Mutations in an antibody Fv modelled against a lipoate--protein ligase

The target is lipoate--protein ligase from a Candidatus Woesearchaeota archaeon, possibly a single domain: MNCIIHKVPNGKLLKVFLDVKEGRIDTIKITGDFFVHPEEAIEELEKHLCGVGIADIEQVVHAFFEQRDVEMVGLTEESLIQVLKDGSRT

The starting Fv, with residues numbered sequentially along each chain, is: VH: EVKLVESGGGLVKPGGSLKLSCAASGFIFDVYSMSWVRQTPEKRLEWVVSIDVDGGSAYLDSVKGRFTVSRDNARNILYLQMTSLRSEDTAMYFCARLTRVKSASNTNGNVWGAGTSVTVSS VL: DVLMTQTPLSLPVSLGDQASISCRSSQTLLHSNGKNHLDWFLQKPGQSPKLLIYKTSNRLSGVPDRFSGSGSGTDFTLKISRVEAEDLGVYYCFQFRDLIITFGGGTKLEIK

The predicted pose of the binder on its target:
Amino acid sequence: MNCIIHKVPNGKLLKVFLDVKEGRIDTIKITGDFFVHPEEAIEELEKHLCGVGIADIEQVVHAFFEQRDVEMVGLTEESLIQVLKDGSRT
Amino acid sequence: EVKLVESGGGLVKPGGSLKLSCAASGFIFDVYSMSWVRQTPEKRLEWVVSIDVDGGSAYLDSVKGRFTVSRDNARNILYLQMTSLRSEDTAMYFCARLTRVKSASNTNGNVWGAGTSVTVSS
Amino acid sequence: DVLMTQTPLSLPVSLGDQASISCRSSQTLLHSNGKNHLDWFLQKPGQSPKLLIYKTSNRLSGVPDRFSGSGSGTDFTLKISRVEAEDLGVYYCFQFRDLIITFGGGTKLEIK
Repeated sequence: MNCIIHKVPNGKLLKVFLDVKEGRIDTIKITGDFFVHPEEAIEELEKHLCGVGIADIEQVVHAFFEQRDVEMVGLTEESLIQVLKDGSRT
Repeated sequence: EVKLVESGGGLVKPGGSLKLSCAASGFIFDVYSMSWVRQTPEKRLEWVVSIDVDGGSAYLDSVKGRFTVSRDNARNILYLQMTSLRSEDTAMYFCARLTRVKSASNTNGNVWGAGTSVTVSS
Repeated sequence: DVLMTQTPLSLPVSLGDQASISCRSSQTLLHSNGKNHLDWFLQKPGQSPKLLIYKTSNRLSGVPDRFSGSGSGTDFTLKISRVEAEDLGVYYCFQFRDLIITFGGGTKLEIK
């Protein structure tokens, strides 16, 4: 299991735990000291990312947030996408 | 290159049935909620139904029990089964991917098909 | 159910005029995130609707700054500071809550 720790520019600490199998996300956990409302949104995003191919991560994350009324403080969609793409490659 | 193409419209008598299809391409279909929206002859837009990624759906009250939305994620097709059609169902029916835009830099935007015409007339 | 009422239904203008379109909802569009979720679309003749303004006042990339949105709660306004020929068409206000979407009745912006 890979762990990527990233300090979001002007934000909070982001920790992503990730296993990739056959070019697809197998397991994922997104944690950190950022705030998310509703609180359940990150766990739901984790479920939506399971089985997703590395090339599709950006579209899946965008689709998730475009369809939900989620507020994040200390974290942005762009930072999250970048960490997921970086973590899934190296 | 994101594309939605509707088909299956036509002329039908009151009480009749019609099934609309929407072929989607250029995006990952199964991670988006999809909607049917109709435009009446008076040029009013009216949301008809949406279906989420897990198959949950919500309908305009006046079509509940008469219309059924479904999706085939393997083929990237959205369907609308219409029954017990009434003259007020006459409209151009659009397949749409409608999203909550959160920033000016949103690259996926809202996407609409060109529509398929449904006429309910005796 | 959220009802959306637009006024006027028809708005004849001369090019260069200011235009103002009102949208009123039957329920507040203020969400728990403190923002009013009211969007504006433009449908030009022969085209599909295109989003202009999201969450009351935020212009989408590529939308000219002559477009501005304002309002809160149940009362919202779209203004066009100097109407150009490319702005003609039908404007809709729009709300999206859960899976339920409601459109205003539309306002046709047209030349006198």

All structures and effects on binding are computational calls, resting on how a structure prediction model rates the interface, and none is measured.

1. The first candidate combines heavy K102L and T107Y in CDR-H3. Lys102 hydrogen-bonds to the backbone of target Phe65 and Arg68, while Thr107 has no steady contact. The pair is predicted to be deleterious, and the starting design remains the incumbent. No reliable pose emerges. Leucine lacks the amino group that can donate to backbone carbonyls, a plausible cost, though the tyrosine may also contribute.

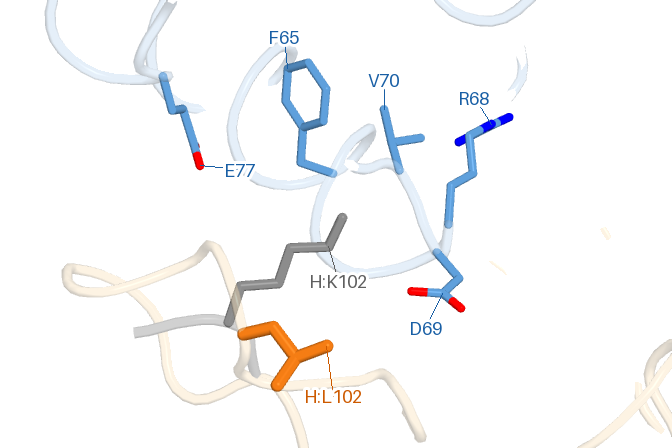
Heavy K102L near target Phe65, Arg68 and Asp69, with the old side chain gray, the new one orange and target residues blue. The close-ups each come from a single predicted structure, whose polar contacts are dashed; the discussion ignores those that don't recur across predictions.

2. Heavy I28H in CDR-H1 is paired with light H37Y in CDR-L1. Ile28 packs against target Asp56 and Gln59, with a backbone hydrogen bond to the latter, and light His37 rests on target Asp69. This candidate is a poorer predicted binder and is dropped. Its placement is uncertain. Losing aliphatic packing or crowding Asp69 could each be responsible.

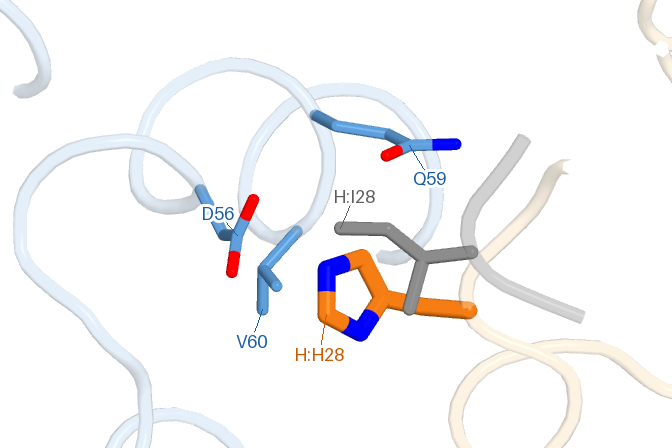
Heavy I28H with target Asp56, Gln59 and Val60.

3. Heavy Y32H alters a CDR-H1 residue that lies against Ala63 on a target helix. The mutation is predicted to be deleterious, so Tyr32 stays. The model cannot place the Fv with confidence. A smaller, more polar ring probably covers the alanine methyl group less well.

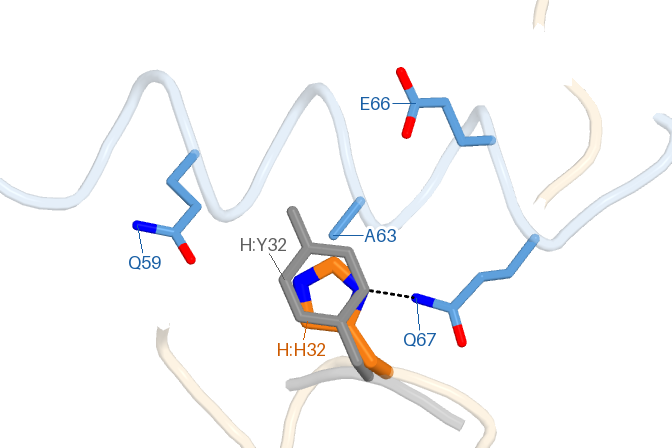
Heavy Y32H with target Gln59, Ala63, Glu66 and Gln67.

4. Heavy Y32W replaces the same tyrosine over target Ala63. The result is a better predicted binder, which becomes the incumbent. Trp32 keeps Ala63 and extends to target Glu66 and Gln67, suggesting that the broad indole covers more of the helix face. Elsewhere, heavy Arg100 gains a salt bridge to target Asp69, while light Asn33 loses its hydrogen bond to that residue.

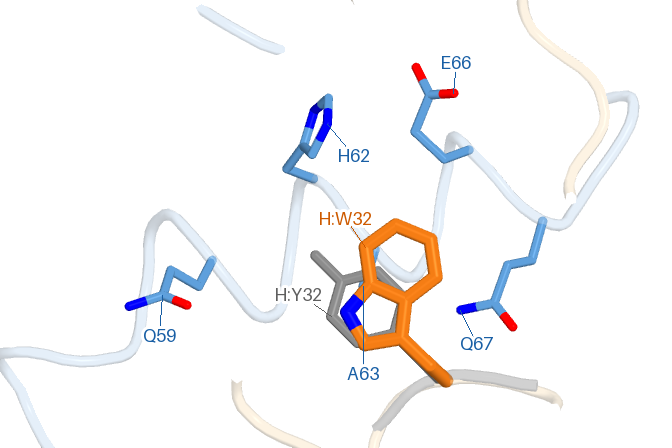
Heavy Y32W with target His62, Ala63, Glu66 and Gln67.

5. Heavy N106F removes a CDR-H3 amide that hydrogen-bonds to target Glu66. The predicted effect is neutral, and the mutation is not retained. Phe106 only grazes Glu66, and the salt bridge from heavy Arg100 to target Asp69 disappears. Neither polar contact seems essential here.

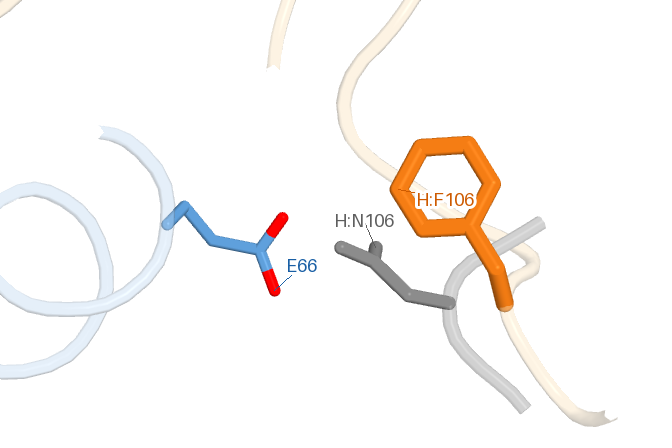
Heavy N106F near target Glu66, with the old binder superposed on the new pose.

6. Heavy I28S and T99K are introduced together. Ile28 packs on target Asp56 and Gln59, whereas Thr99 in CDR-H3 just brushes target Glu66. The candidate is a far poorer predicted binder and is discarded. It has no dependable pose. Serine, like histidine earlier, may sacrifice useful nonpolar packing at position 28, but neither is tested alone, and the long lysine may simply not fit.

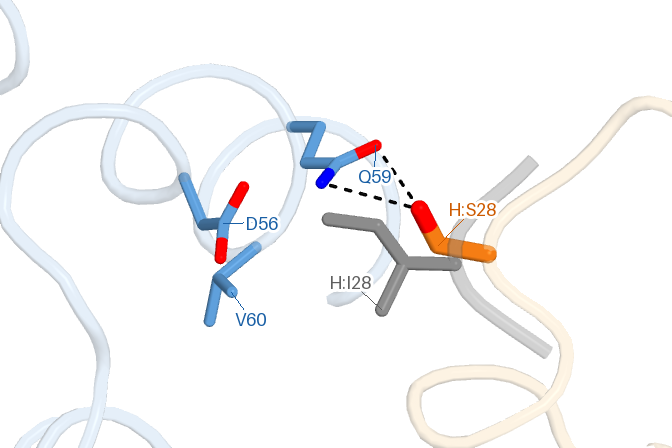
Heavy I28S with target Asp56, Gln59 and Val60.

7. The next candidate carries heavy W32T and K102W. Trp32 covers target Ala63, Glu66 and Gln67, and Lys102 bonds to the backbone of target Phe65 and Arg68. Together the mutations are predicted to be strongly deleterious, leaving the incumbent in place. The modelled complex is unreliable. Threonine offers much less surface than an aromatic ring, and tryptophan cannot mimic the lysine's flexible, charged tip, so both may matter.

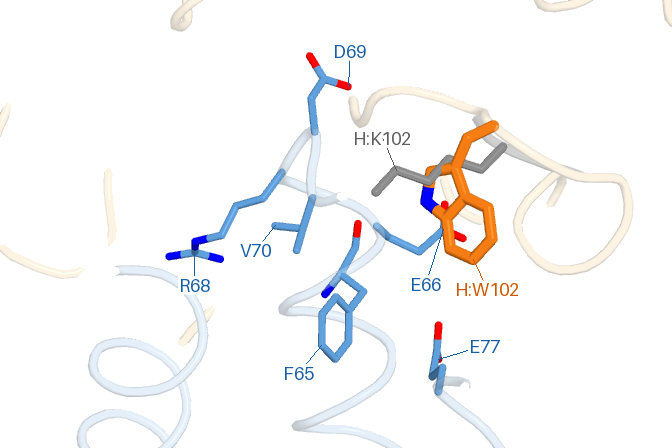
Heavy K102W near target Phe65, Arg68 and Glu77, with the variant superposed on the earlier design's pose.

8. Heavy S33N in CDR-H1 accompanies heavy N106R. Ser33 hydrogen-bonds to target Gln67 through both backbone and side chain, and Asn106 bonds to target Glu66. The combination is predicted to be beneficial, and both mutations carry forward. Asn33 keeps the backbone bond and packs against Gln67, while heavy Trp32 now also reaches target His62. Arg106 has no steady partner in this model. Closer packing on the helix, or added positive charge near an acidic surface, may account for the gain, which cannot be assigned to either mutation.

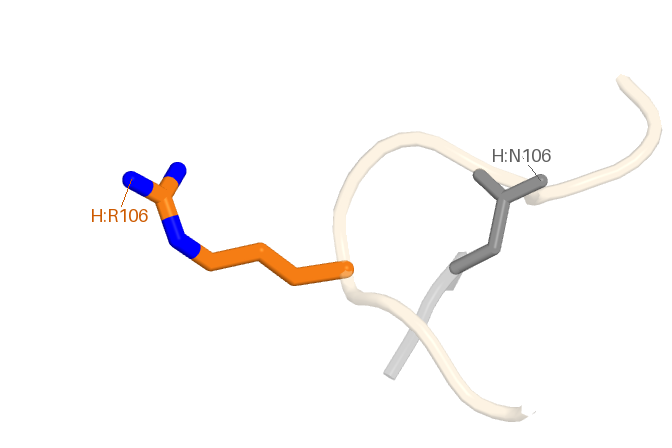
Heavy N106R, with the old binder superposed on the new pose and no target residue close enough to draw.

9. Heavy F27Y adds a hydroxyl to a CDR-H1 ring that scarcely meets target Gln59. Predicted binding is essentially unchanged, and Phe27 is kept. The tyrosine is just as peripheral, so its hydroxyl apparently finds nothing useful to do.

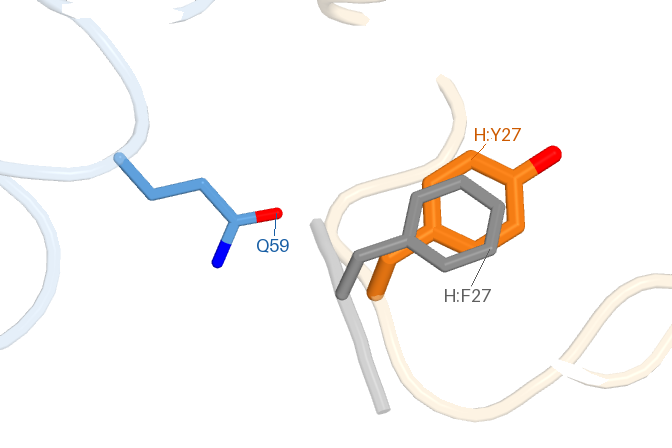
Heavy F27Y with target Gln59.

10. Heavy D54E lengthens an acidic CDR-H2 side chain in marginal contact with target His48. The mutation is predicted to be neutral and is set aside. Glu54 comes near the like charge of target Glu44, but any repulsion appears too weak to register at this edge of the interface.

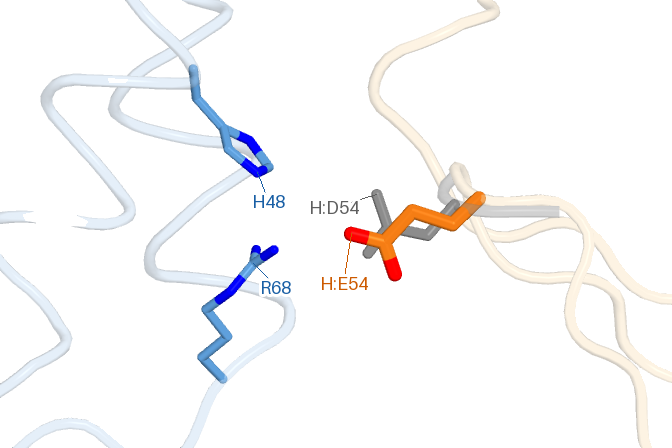
Heavy D54E with target His48 and Arg68.

11. Heavy W32Y is combined with heavy N108D in CDR-H3. Trp32 now spans target His62, Ala63, Glu66 and Gln67, and Asn108 has no consistent contact. The candidate is a comparable predicted binder, and the incumbent stands. Tyr32 packs only on Ala63, and Asp108 also lacks a partner. Heavy Arg100 exchanges its salt bridge with target Asp69 for a backbone-to-backbone bond with target Glu66. That bond may offset the lost packing, or tryptophan may matter less on this background.

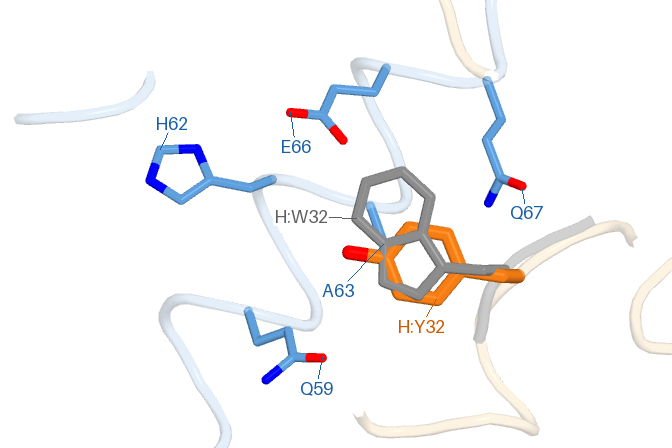
Heavy W32Y with target His62, Ala63, Glu66 and Gln67.

12. Heavy N33R replaces the asparagine that packs on target Gln67 and bonds to it through the backbone. The prediction is neutral, so Asn33 remains. Arg33 loses the packing but preserves the backbone bond. Serine makes that bond too, suggesting that the main chain matters more here than the side chain.

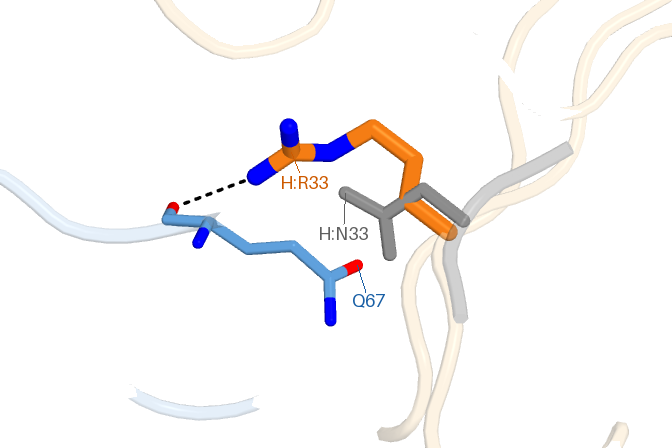
Heavy N33R with target Gln67.

13. Heavy V31G in CDR-H1 and heavy T107G remove side chains altogether. Val31 packs on target Ala63 and makes a backbone bond to Gln67, and in the incumbent Thr107 lies against target His62. A much poorer predicted binder results and is not pursued. No pose can be trusted. The glycines probably both strip packing from the helix and loosen the loops, although their separate effects are unknown.

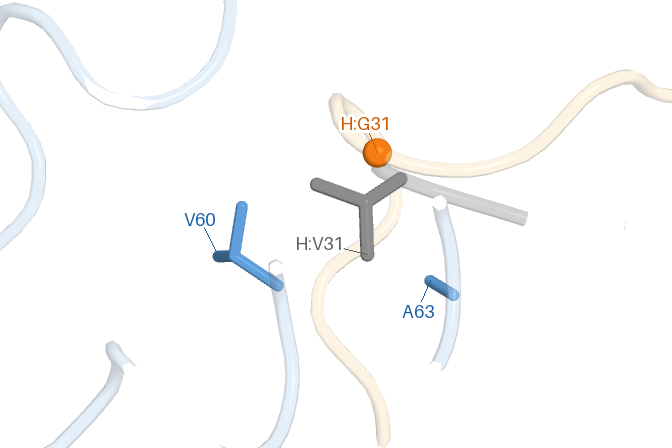
Heavy V31G with target Val60 and Ala63.

14. Heavy R100L in CDR-H3 is paired with light N33G in CDR-L1. Arg100 forms a salt bridge with target Asp69, while light Asn33 has no stable contact. This candidate is a better predicted binder and becomes the incumbent. Leu100 packs on target Arg68 and Asp69, and its backbone bonds to that of target Glu66. The backbone of light Gly33 bonds to target Glu71, and light Ser32 gains backbone and side-chain bonds to Asp69. A shorter side chain at 100 and a more pliable CDR-L1 may let the light chain settle onto the target loop, but neither mutation is isolated.

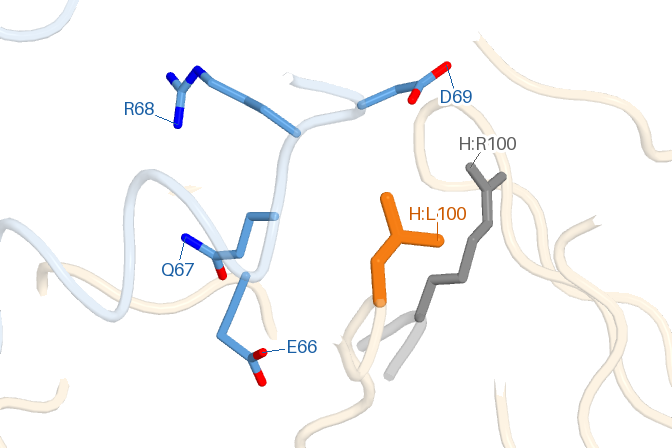
Heavy R100L with target Glu66, Gln67, Arg68 and Asp69.

15. Heavy V101I adds a carbon to a CDR-H3 residue that only skims target Glu66. The mutation is predicted to be deleterious, and Val101 stays. Ile101 is equally marginal, yet heavy Trp32 and Thr99 lose hydrogen bonds to target Gln59 and Glu66, respectively, and light His31 no longer packs on target Asp69. The extra bulk may shift CDR-H3 and disturb its neighbors.

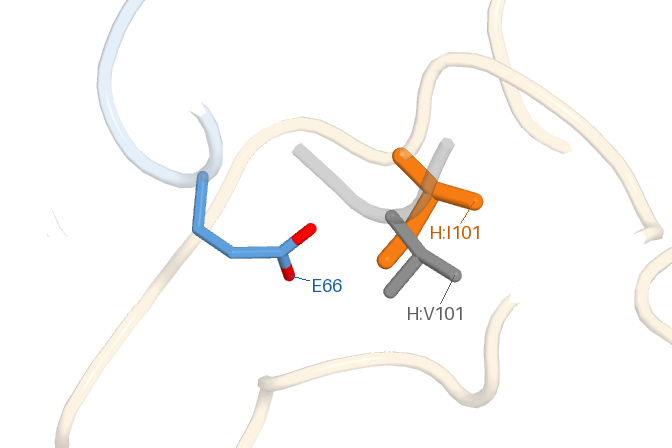
Heavy V101I with target Glu66.

The best design is candidate 14, carrying heavy Y32W, S33N, R100L and N106R with light N33G. It is a far better predicted binder than the starting Fv, with a moderately confident interface: VH: EVKLVESGGGLVKPGGSLKLSCAASGFIFDVWNMSWVRQTPEKRLEWVVSIDVDGGSAYLDSVKGRFTVSRDNARNILYLQMTSLRSEDTAMYFCARLTLVKSASRTNGNVWGAGTSVTVSS VL: DVLMTQTPLSLPVSLGDQASISCRSSQTLLHSGGKNHLDWFLQKPGQSPKLLIYKTSNRLSGVPDRFSGSGSGTDFTLKISRVEAEDLGVYYCFQFRDLIITFGGGTKLEIK

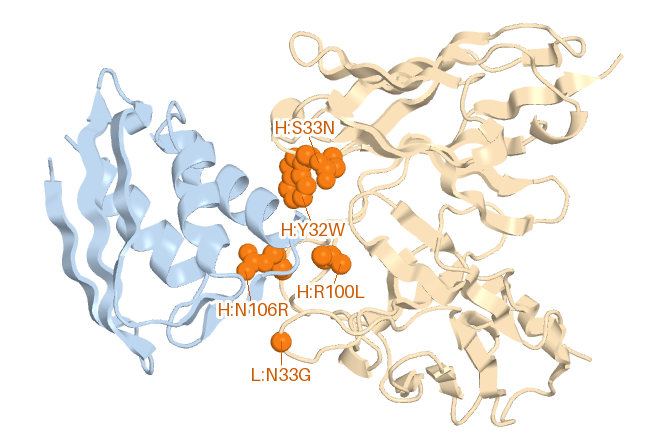
The final complex, with the target pale blue, the binder pale orange and side chains that differ from the start shown as orange spheres.

Against this target, the predictions favor covering the helix from Asp56 to Gln67 and hydrogen-bonding to the adjoining loop and strand. On the helix they favor aliphatic side chains at heavy 28 and 31, and a large aromatic at heavy 32 over target Ala63, preferably tryptophan, though tyrosine can suffice. Heavy 33 tolerates different polar side chains while its backbone holds target Gln67.

In CDR-H3, the favored arrangement has Thr99 and the Leu100 backbone bonding to target Glu66, the leucine packing on Arg68 and Asp69, and Lys102 reaching the target backbone. In the final model, heavy Arg106 also engages target His62 and forms a salt bridge with Glu77. Light His31 and Ser32 supply polar partners for target Asp69, and the light Gly33 backbone meets Glu71.

The predictions argue against histidine at heavy 32 and isoleucine at heavy 101. Less certainly, because the evidence comes from paired mutations, they disfavor polar residues at heavy 28, threonine at 32, lysine at 99, hydrophobic residues at 102, glycine at 31 or 107, and tyrosine at heavy 107 or light 37. Conservative changes at the peripheral heavy positions 27 and 54 bring no predicted benefit.